Substitutions in a nanobody directed at a bacterial heme-binding protein

The starting design is a 119-residue nanobody (VHH) modelled against a bacterial heme-binding protein. All structures and binding effects described here are computed, and none has been measured.

Target sequence: MLTNVEAKNAMKAAIDEATKNNWKVVIAITDDAGRLVLLERMDGVQAGSINIAQGKARTSALFNRNSALFEEALKTRPALVTLGENMLQGGVPIFANGQIIGAIGVSGVTSAQDEQIAKAGVAAIKGADAPK

Starting nanobody sequence: QVQLQESGGGLVQAGGSLRLSCAASGITLRGNVVAWYRQTPGKQRERIAIIYNGNVIRYVDSVKGRFTISRDDAKNTMYLQMNSLIPEDTAVYYCNLLFLGEDDVDEFWGRGTQVTVSS

Structure prediction before any mutation:
């Protein structure tokens, strides 16, 4: 299970990645069931990113995949939006020894930049598998 | 070729129970998302129970406490135990598998099985 200390370490790394690129984002970190553990809203980011970041994290936690998989799949299967999850790139699951322990979702810049920030957060968790 | 085959439907009196099975061939349930849907005439197909990849289970409110989704990965079969049935549960029930590959997502459906609950 993702601890609060691990989540704070991941949050710091994600904020550092966003800050060094002058990106303003919301970062959401969840447990393995998509329940919120931490949320950081940087000053100047649009308020709509609050729910979007959480949705990306929830998708990644529940489906054990980068949310980018679903954004790509929507191009040929738009009915997938009915799963009730946010299907946009920017969510990344956290695995430890092949087991899901949580996820990070980011919103506020381009989808690829959101994902870059999320991966930086995951990479900072000691004992977590490298993000794909 | 992938096939999902439902069984266990039929006619049952209100208050009764049924157990639906969905046997998969050509694809494994392990590692994929599985769900039960139902459809009544004139309505859209509705997802009523789901097992996500992390074994998180969710139900719609109308079946929570009465229906139980489960799967047996060794038998490559999932189930829906349906208790305390009411006439409003009358529908065609479909099993569904969402295949999550590395670079693709695919969706597979069974042919459906009729459940009819008489009052």
């Amino acid at each position: 299970m993702l601890t609060n200390v691990e989540a704070k370490n991941a949050m710091k790394a994600a904020i550092d990645e966003a800050t060094k690129n002058n990106w303003k984002v919301v970062i959401a970190i969840t447990d393995d069931a998509g329940r919120l553990v931490l949320l950081e809203r940087m000053d100047g980011v649009q308020a709509g990113s609050i729910n979007i970041a959480q949705g990306k994290a929830r998708t990644s936690a529940l489906f054990n995949r980068n949310s980018a998989l679903f954004e790509e799949a929507l191009k040929t299967r738009p009915a997938l939006v009915t799963l009730g999850e946010n299907m946009l790139q920017g969510g990344v699951p956290i695995f430890a020894n092949g087991q899901i322990i949580g996820a990070i979702g980011v919103s506020g810049v381009t989808s690829a930049q959101d994902e870059q920030i999320a991966k930086a957060g995951v990479a900072a968790i000691k004992g977590a598998d490298a993000p794909k | 070729q992938v096939q999902l085959q439902e069984s266990g439907g039929g006619l049952v009196q209100a208050g009764g129970s049924l157990r639906l099975s969905c046997a998969a061939s050509g694809i494994t349930l392990r590692g994929n998302v599985v769900a039960w849907y139902r459809q009544t005439p004139g309505k859209q197909r509705e997802r009523i129970a789901i097992i996500y990849n992390g074994n998180v289970i969710r139900y719609v409110d109308s079946v929570k406490g009465r229906f139980t989704i489960s799967r047996d990965d060794a038998k490559n079969t999932m189930y829906l135990q349906m208790n305390s049935l009411i006439p409003e549960d009358t529908a065609v029930y479909y099993c569904n598998l969402l295949f999550l590959g590395e670079d693709d997502v695919d969706e597979f459906w069974g042919r459906g099985t009729q459940v009819t609950v008489s009052s």

Numbering is sequential along each chain and follows no antibody scheme. The nanobody sits over target L62 and F63, two adjacent helical residues. Binder V33 (CDR1), Y52 and N53 (CDR2), and L98 and L100 (CDR3) surround target F63, while binder V56 rests against target A33 and L62. Further along CDR3, V105 meets target L69 and A73, and D106 forms a salt bridge with target R77. Framework R47 lies against target L83 and hydrogen-bonds to its backbone. Each variant is made from the running best, initially this design.

(1) In comparison to the running best, the binder carrying Y52->D shows a large loss of predicted affinity. The CDR2 tyrosine lies against target L62 and F63 and hydrogen-bonds to target E85. With aspartate, the binder cannot be placed reliably. A likely reason is that the substitution removes a ring from a hydrophobic patch while bringing negative charge near a glutamate. Y52 stays.

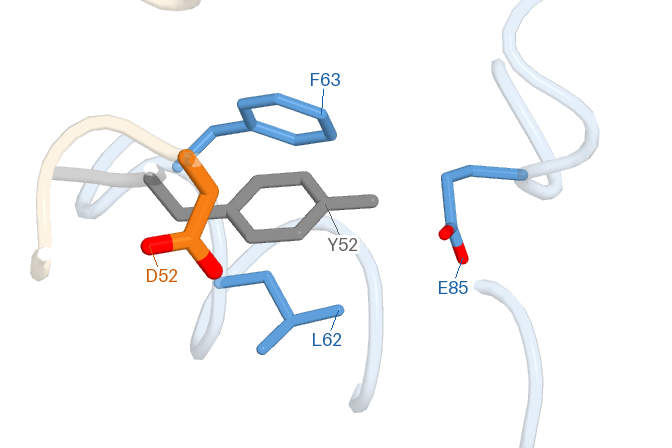
Binder Y52->D with target L62, F63 and E85, showing the old side chain in gray, the new one in orange and target residues in blue. Here and below, any dashes link polar atoms that lie close in one sampled model; some don't hold up in repeat predictions, and the text doesn't count them.

(2) The computed effect of G54->V is about neutral for binding. This CDR2 glycine only grazes target L62, N64 and I100, and valine makes no consistent contact. The backbone hydrogen bond between binder N53 and target L62 disappears at little apparent cost. The added nonpolar bulk seems to find no partner, and G54 is kept.

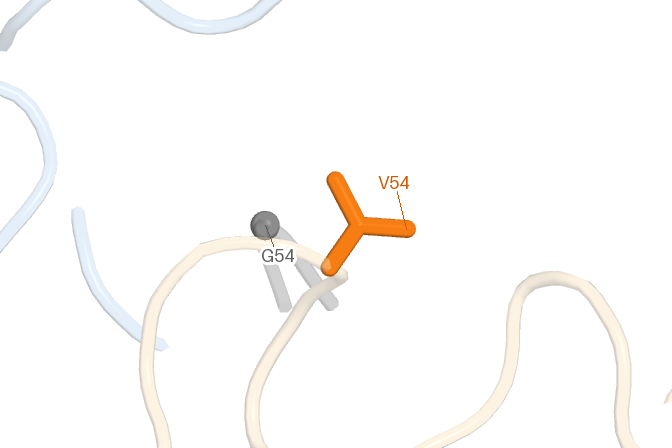
Binder G54->V, with the old binder laid onto the new pose and no target residue near enough to draw.

(3) Following D104->N, the complex is predicted to be about equally stable. Aspartate and asparagine alike merely brush target L69 from CDR3, which suggests that the charge contributes little in this design. The substitution is not carried forward.

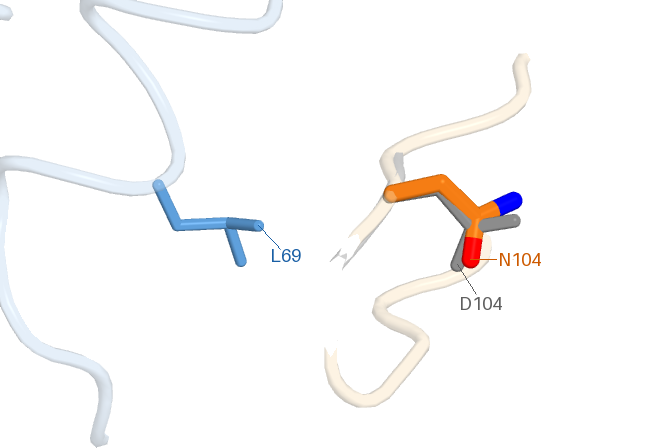
Binder D104->N beside target L69.

(4) Relative to the running best, the binder carrying L100->D shows a large drop in predicted affinity. The CDR3 leucine nestles against target F63, R65 and F70, and its backbone hydrogen-bonds to that arginine. The variant has no dependable modelled pose. Although aspartate could in principle pair with arginine, the cost of stripping water from a carboxylate beside two phenylalanines probably dominates. L100 is retained.

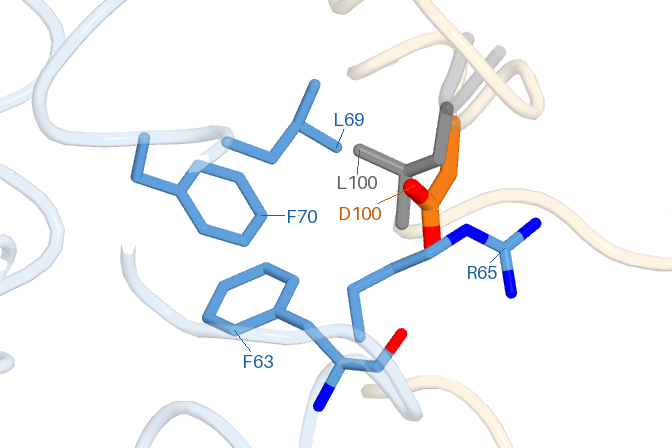
Binder L100->D with target F63, R65, L69 and F70.

(5) The predicted effect of Y52->V is strongly unfavorable for binding. The tyrosine's contacts with target L62, F63 and E85 give way to a complex with no reliable arrangement. Valine is uncharged, so repulsion cannot be the whole explanation at this position. Its short, branched side chain presumably replaces neither the broad ring nor the hydroxyl, and Y52 stays.

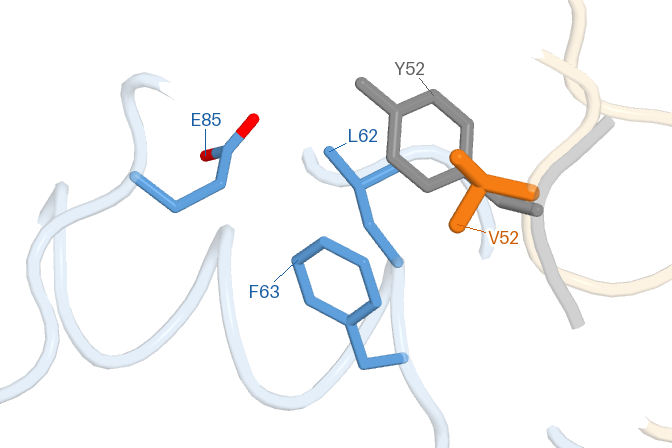
Binder Y52->V with target L62, F63 and E85.

(6) Following G31->P, the modelled complex is about as stable as before. Neither residue makes a lasting contact with the target from this CDR1 position, and the loop appears to tolerate proline's restricted backbone without profiting from it. The running best is unchanged.

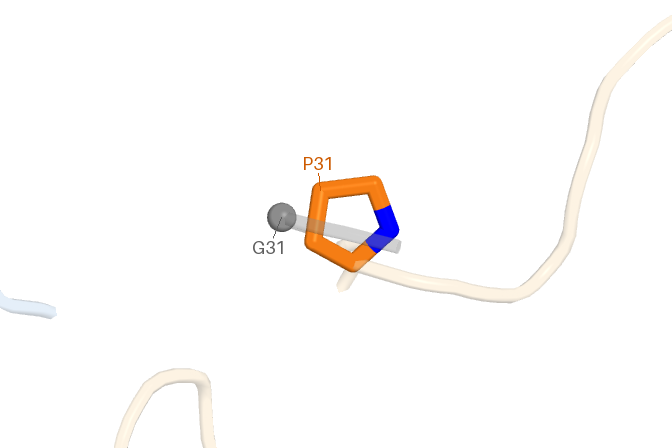
Binder G31->P, with no target residue close enough to draw.

(7) Compared with the running best, the binder carrying Y52->G shows a loss of predicted affinity. Glycine gives up the tyrosine's packing and hydrogen bond, keeping only a faint touch on target L62. Elsewhere, binder Y37 gains contact with target L83, and binder R47 settles against target E85 in a salt bridge. These framework contacts may explain why the loss is milder than with aspartate or valine. Y52 is again kept.

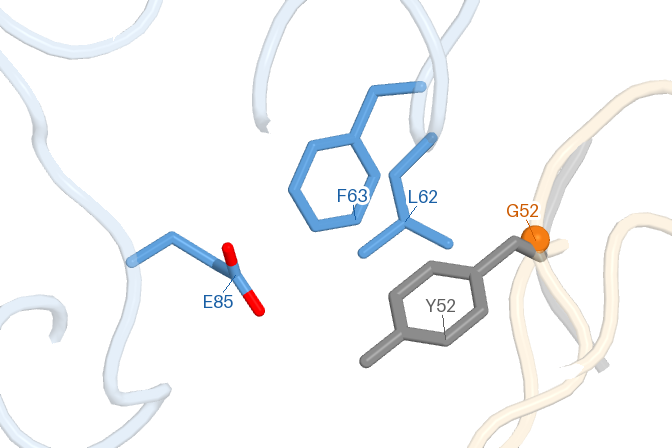
Binder Y52->G with target L62, F63 and E85.

(8) The computed effect of G31->A is roughly neutral for binding. Like glycine and proline, alanine forms no steady contact with the target, consistent with a position outside the working interface. G31 remains.

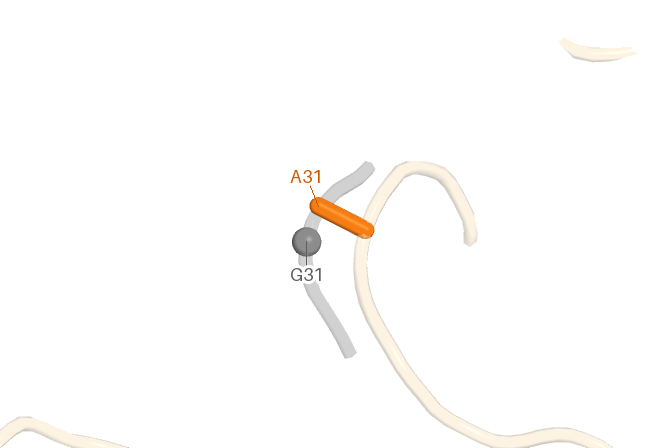
Binder G31->A, with no target residue within drawing range.

(9) Following N53->L, the complex is predicted to be more stable. Leucine preserves the asparagine's backbone hydrogen bond to target L62 and its contacts with target F63 and N64. In CDR3, the G101 backbone gains a hydrogen bond to target R65, while L100 stops packing against that arginine and V105 leaves target A73. A nonpolar side chain plausibly suits the target F63 ring better than an amide, though the CDR3 adjustment may also contribute. This variant becomes the running best.

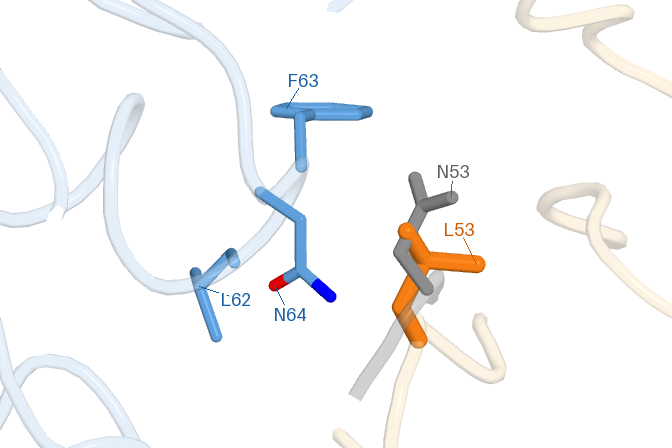
Binder N53->L with target L62, F63 and N64.

(10) Against the new running best, the binder carrying L53->D shows a large loss of predicted affinity. The leucine's packing and backbone hydrogen bond are replaced by glancing contacts with target L62, F63, N64 and R65. Binder G101 loses its bond to target R65, although binder V105 regains target A73. Since the similarly sized asparagine sits well here, charge is the likelier problem. L53 stays.

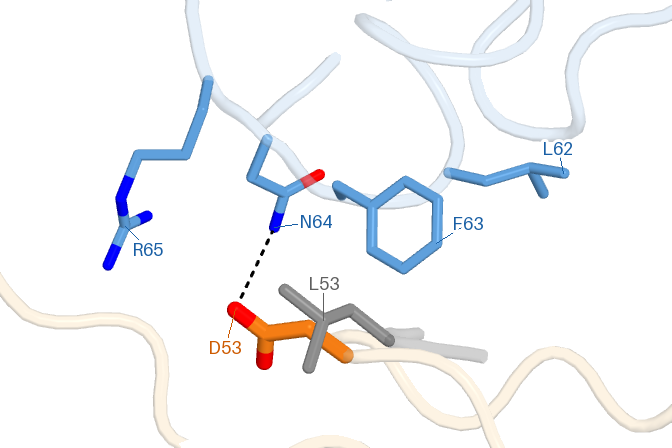
Binder L53->D with target L62, F63, N64 and R65.

(11) The predicted effect of Y52->D, now made alongside L53, is strongly unfavorable for binding. Here the tyrosine rests on target L62, F63 and E85 and hydrogen-bonds to the glutamate, whereas aspartate again yields no trustworthy pose. The neighboring leucine evidently cannot make up for the missing tyrosine, and the variant is set aside.

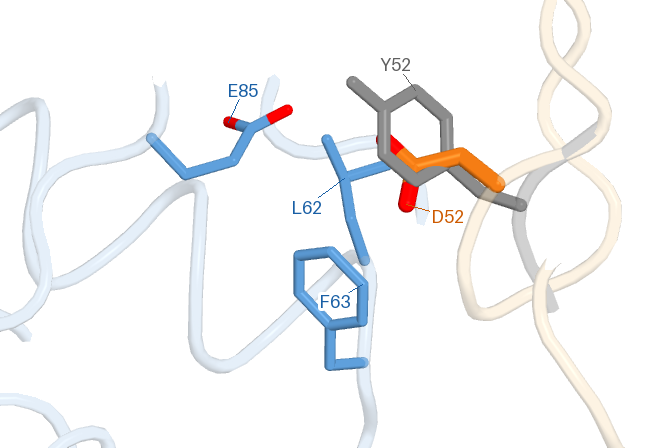
Binder Y52->D, laid onto the earlier design's pose, with target L62, F63 and E85.

(12) Following G54->R, the modelled complex is more stable. Glycine has no steady contact in the running best, but arginine hydrogen-bonds to target N64 and to the backbones of target D32 and A61, and lies against target I100. Binder D106 also gains packing with target R77, while binder L100 loses target F70. Arginine's length and multiple hydrogen-bond donors probably let it engage acceptors that valine cannot. The design with L53 and R54 becomes the running best.

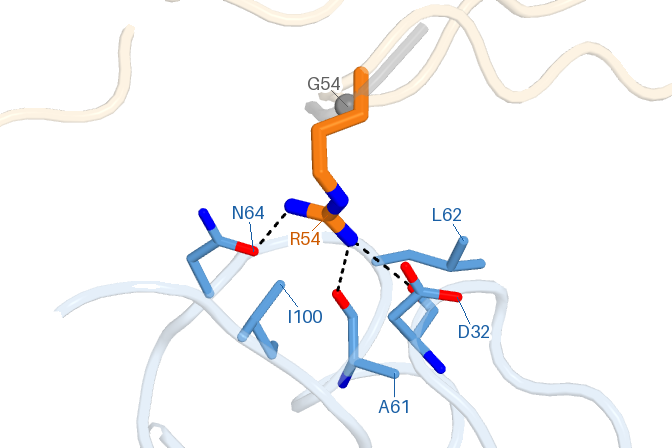
Binder G54->R with target D32, A61, L62, N64 and I100.

(13) In comparison to the running best, the binder carrying R54->P shows a steep fall in predicted affinity. Proline keeps none of the arginine's contacts. A salt bridge from binder D104 to target R77 and the contact of binder E107 with target L80, both present in the running best, also vanish, though binder L100 recovers target F70. Proline has no donor to offer and may also distort CDR2. R54 is retained.

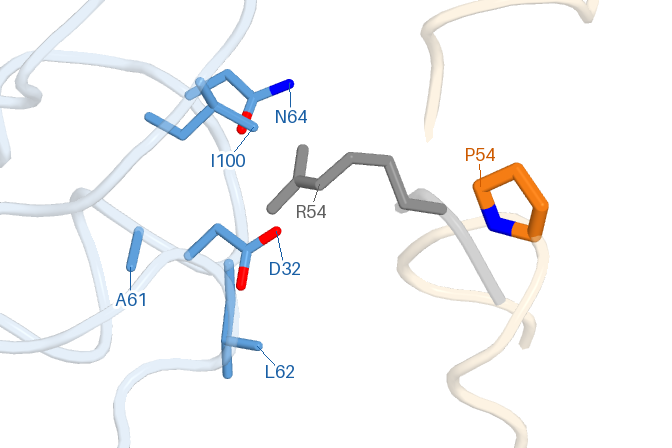
Binder R54->P with target D32, A61, L62, N64 and I100.

(14) The computed effect of R54->S is strongly unfavorable for binding. Serine trades the arginine's network for a contact with target L62. Binder R47 and Y52 lose their polar links to target E85, and R47 moves its hydrogen bond from the backbone of target L83 to that of T82. New packing of binder R47 against target L83 and a backbone bond between binder L53 and target L62 do not compensate. Polarity without reach appears insufficient, and R54 stays.

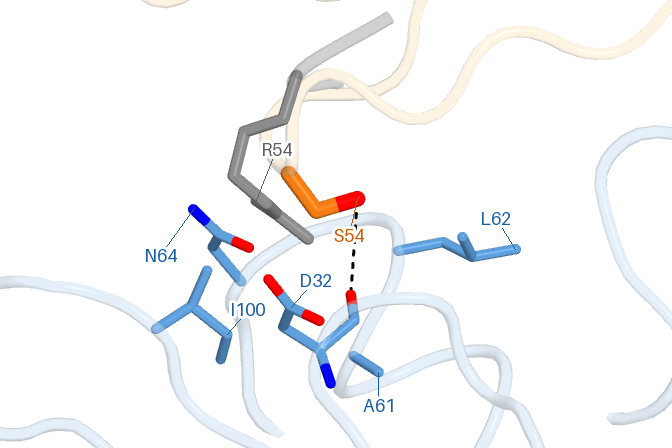
Binder R54->S with target D32, A61, L62, N64 and I100.

(15) Following E107->A, the complex is predicted to be more stable. The CDR3 glutamate lies against target L80, whereas alanine only skims target L80 and L83. Framework Y37 now hydrogen-bonds to the target L83 backbone, and framework W109 packs against that leucine as binder L98 leaves it. Removing a charged side chain from this hydrophobic surface may let the framework settle more closely. A107 joins L53 and R54 in the running best.

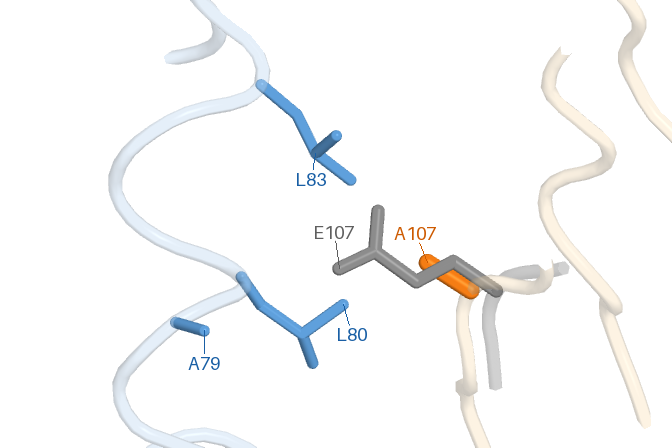
Binder E107->A with target A79, L80 and L83.

(16) Relative to the running best, the binder carrying D103->Y shows essentially no change in predicted affinity. Both side chains make only marginal contact with target L69 from CDR3, so the aromatic ring apparently finds little surface to cover. D103 is kept.

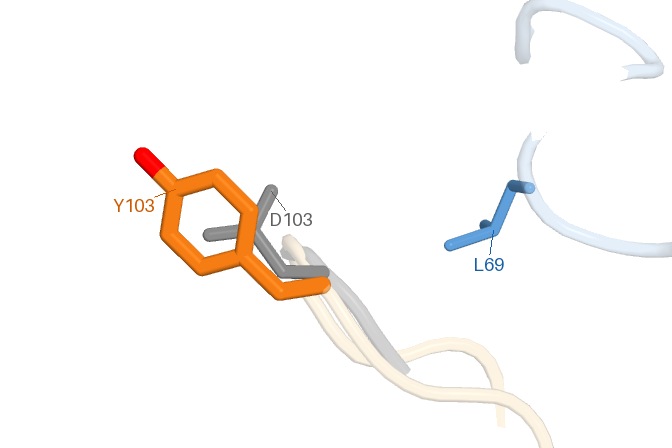
Binder D103->Y beside target L69.

The best design overall is variant 15, which combines N53->L, G54->R and E107->A. It is predicted to bind far better than the starting design, and its interface is modelled with confidence.

Final nanobody sequence: QVQLQESGGGLVQAGGSLRLSCAASGITLRGNVVAWYRQTPGKQRERIAIIYLRNVIRYVDSVKGRFTISRDDAKNTMYLQMNSLIPEDTAVYYCNLLFLGEDDVDAFWGRGTQVTVSS

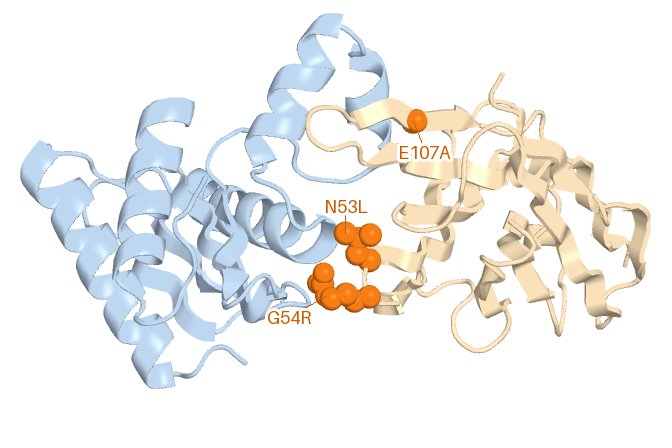
The whole final complex, with the target in pale blue, the binder in pale orange and the side chains that differ from the start as orange spheres.

The predictions favor a binder that encloses target L62 and F63 in aromatic and aliphatic side chains: tyrosine at 52, which also hydrogen-bonds to target E85, and leucines at 53 and 100. Binder V33, V56 and L98 complete this patch but are untested. At binder position 54, they favor arginine, a long donor that reaches target D32, A61 and N64. At 107, they favor a small, uncharged residue, with framework Y37, R47 and W109 gathered around target L83. The final model also pairs binder D104 and D106 with target R77 and binder R47 with target E85, although D104->N is neutral in the starting design.

The predictions disfavor aspartate at binder positions 52, 53 and 100, small replacements for Y52, and proline or serine in place of R54. The substitutions tried at binder positions 31 and 103, which scarcely meet the target, bring no expected benefit.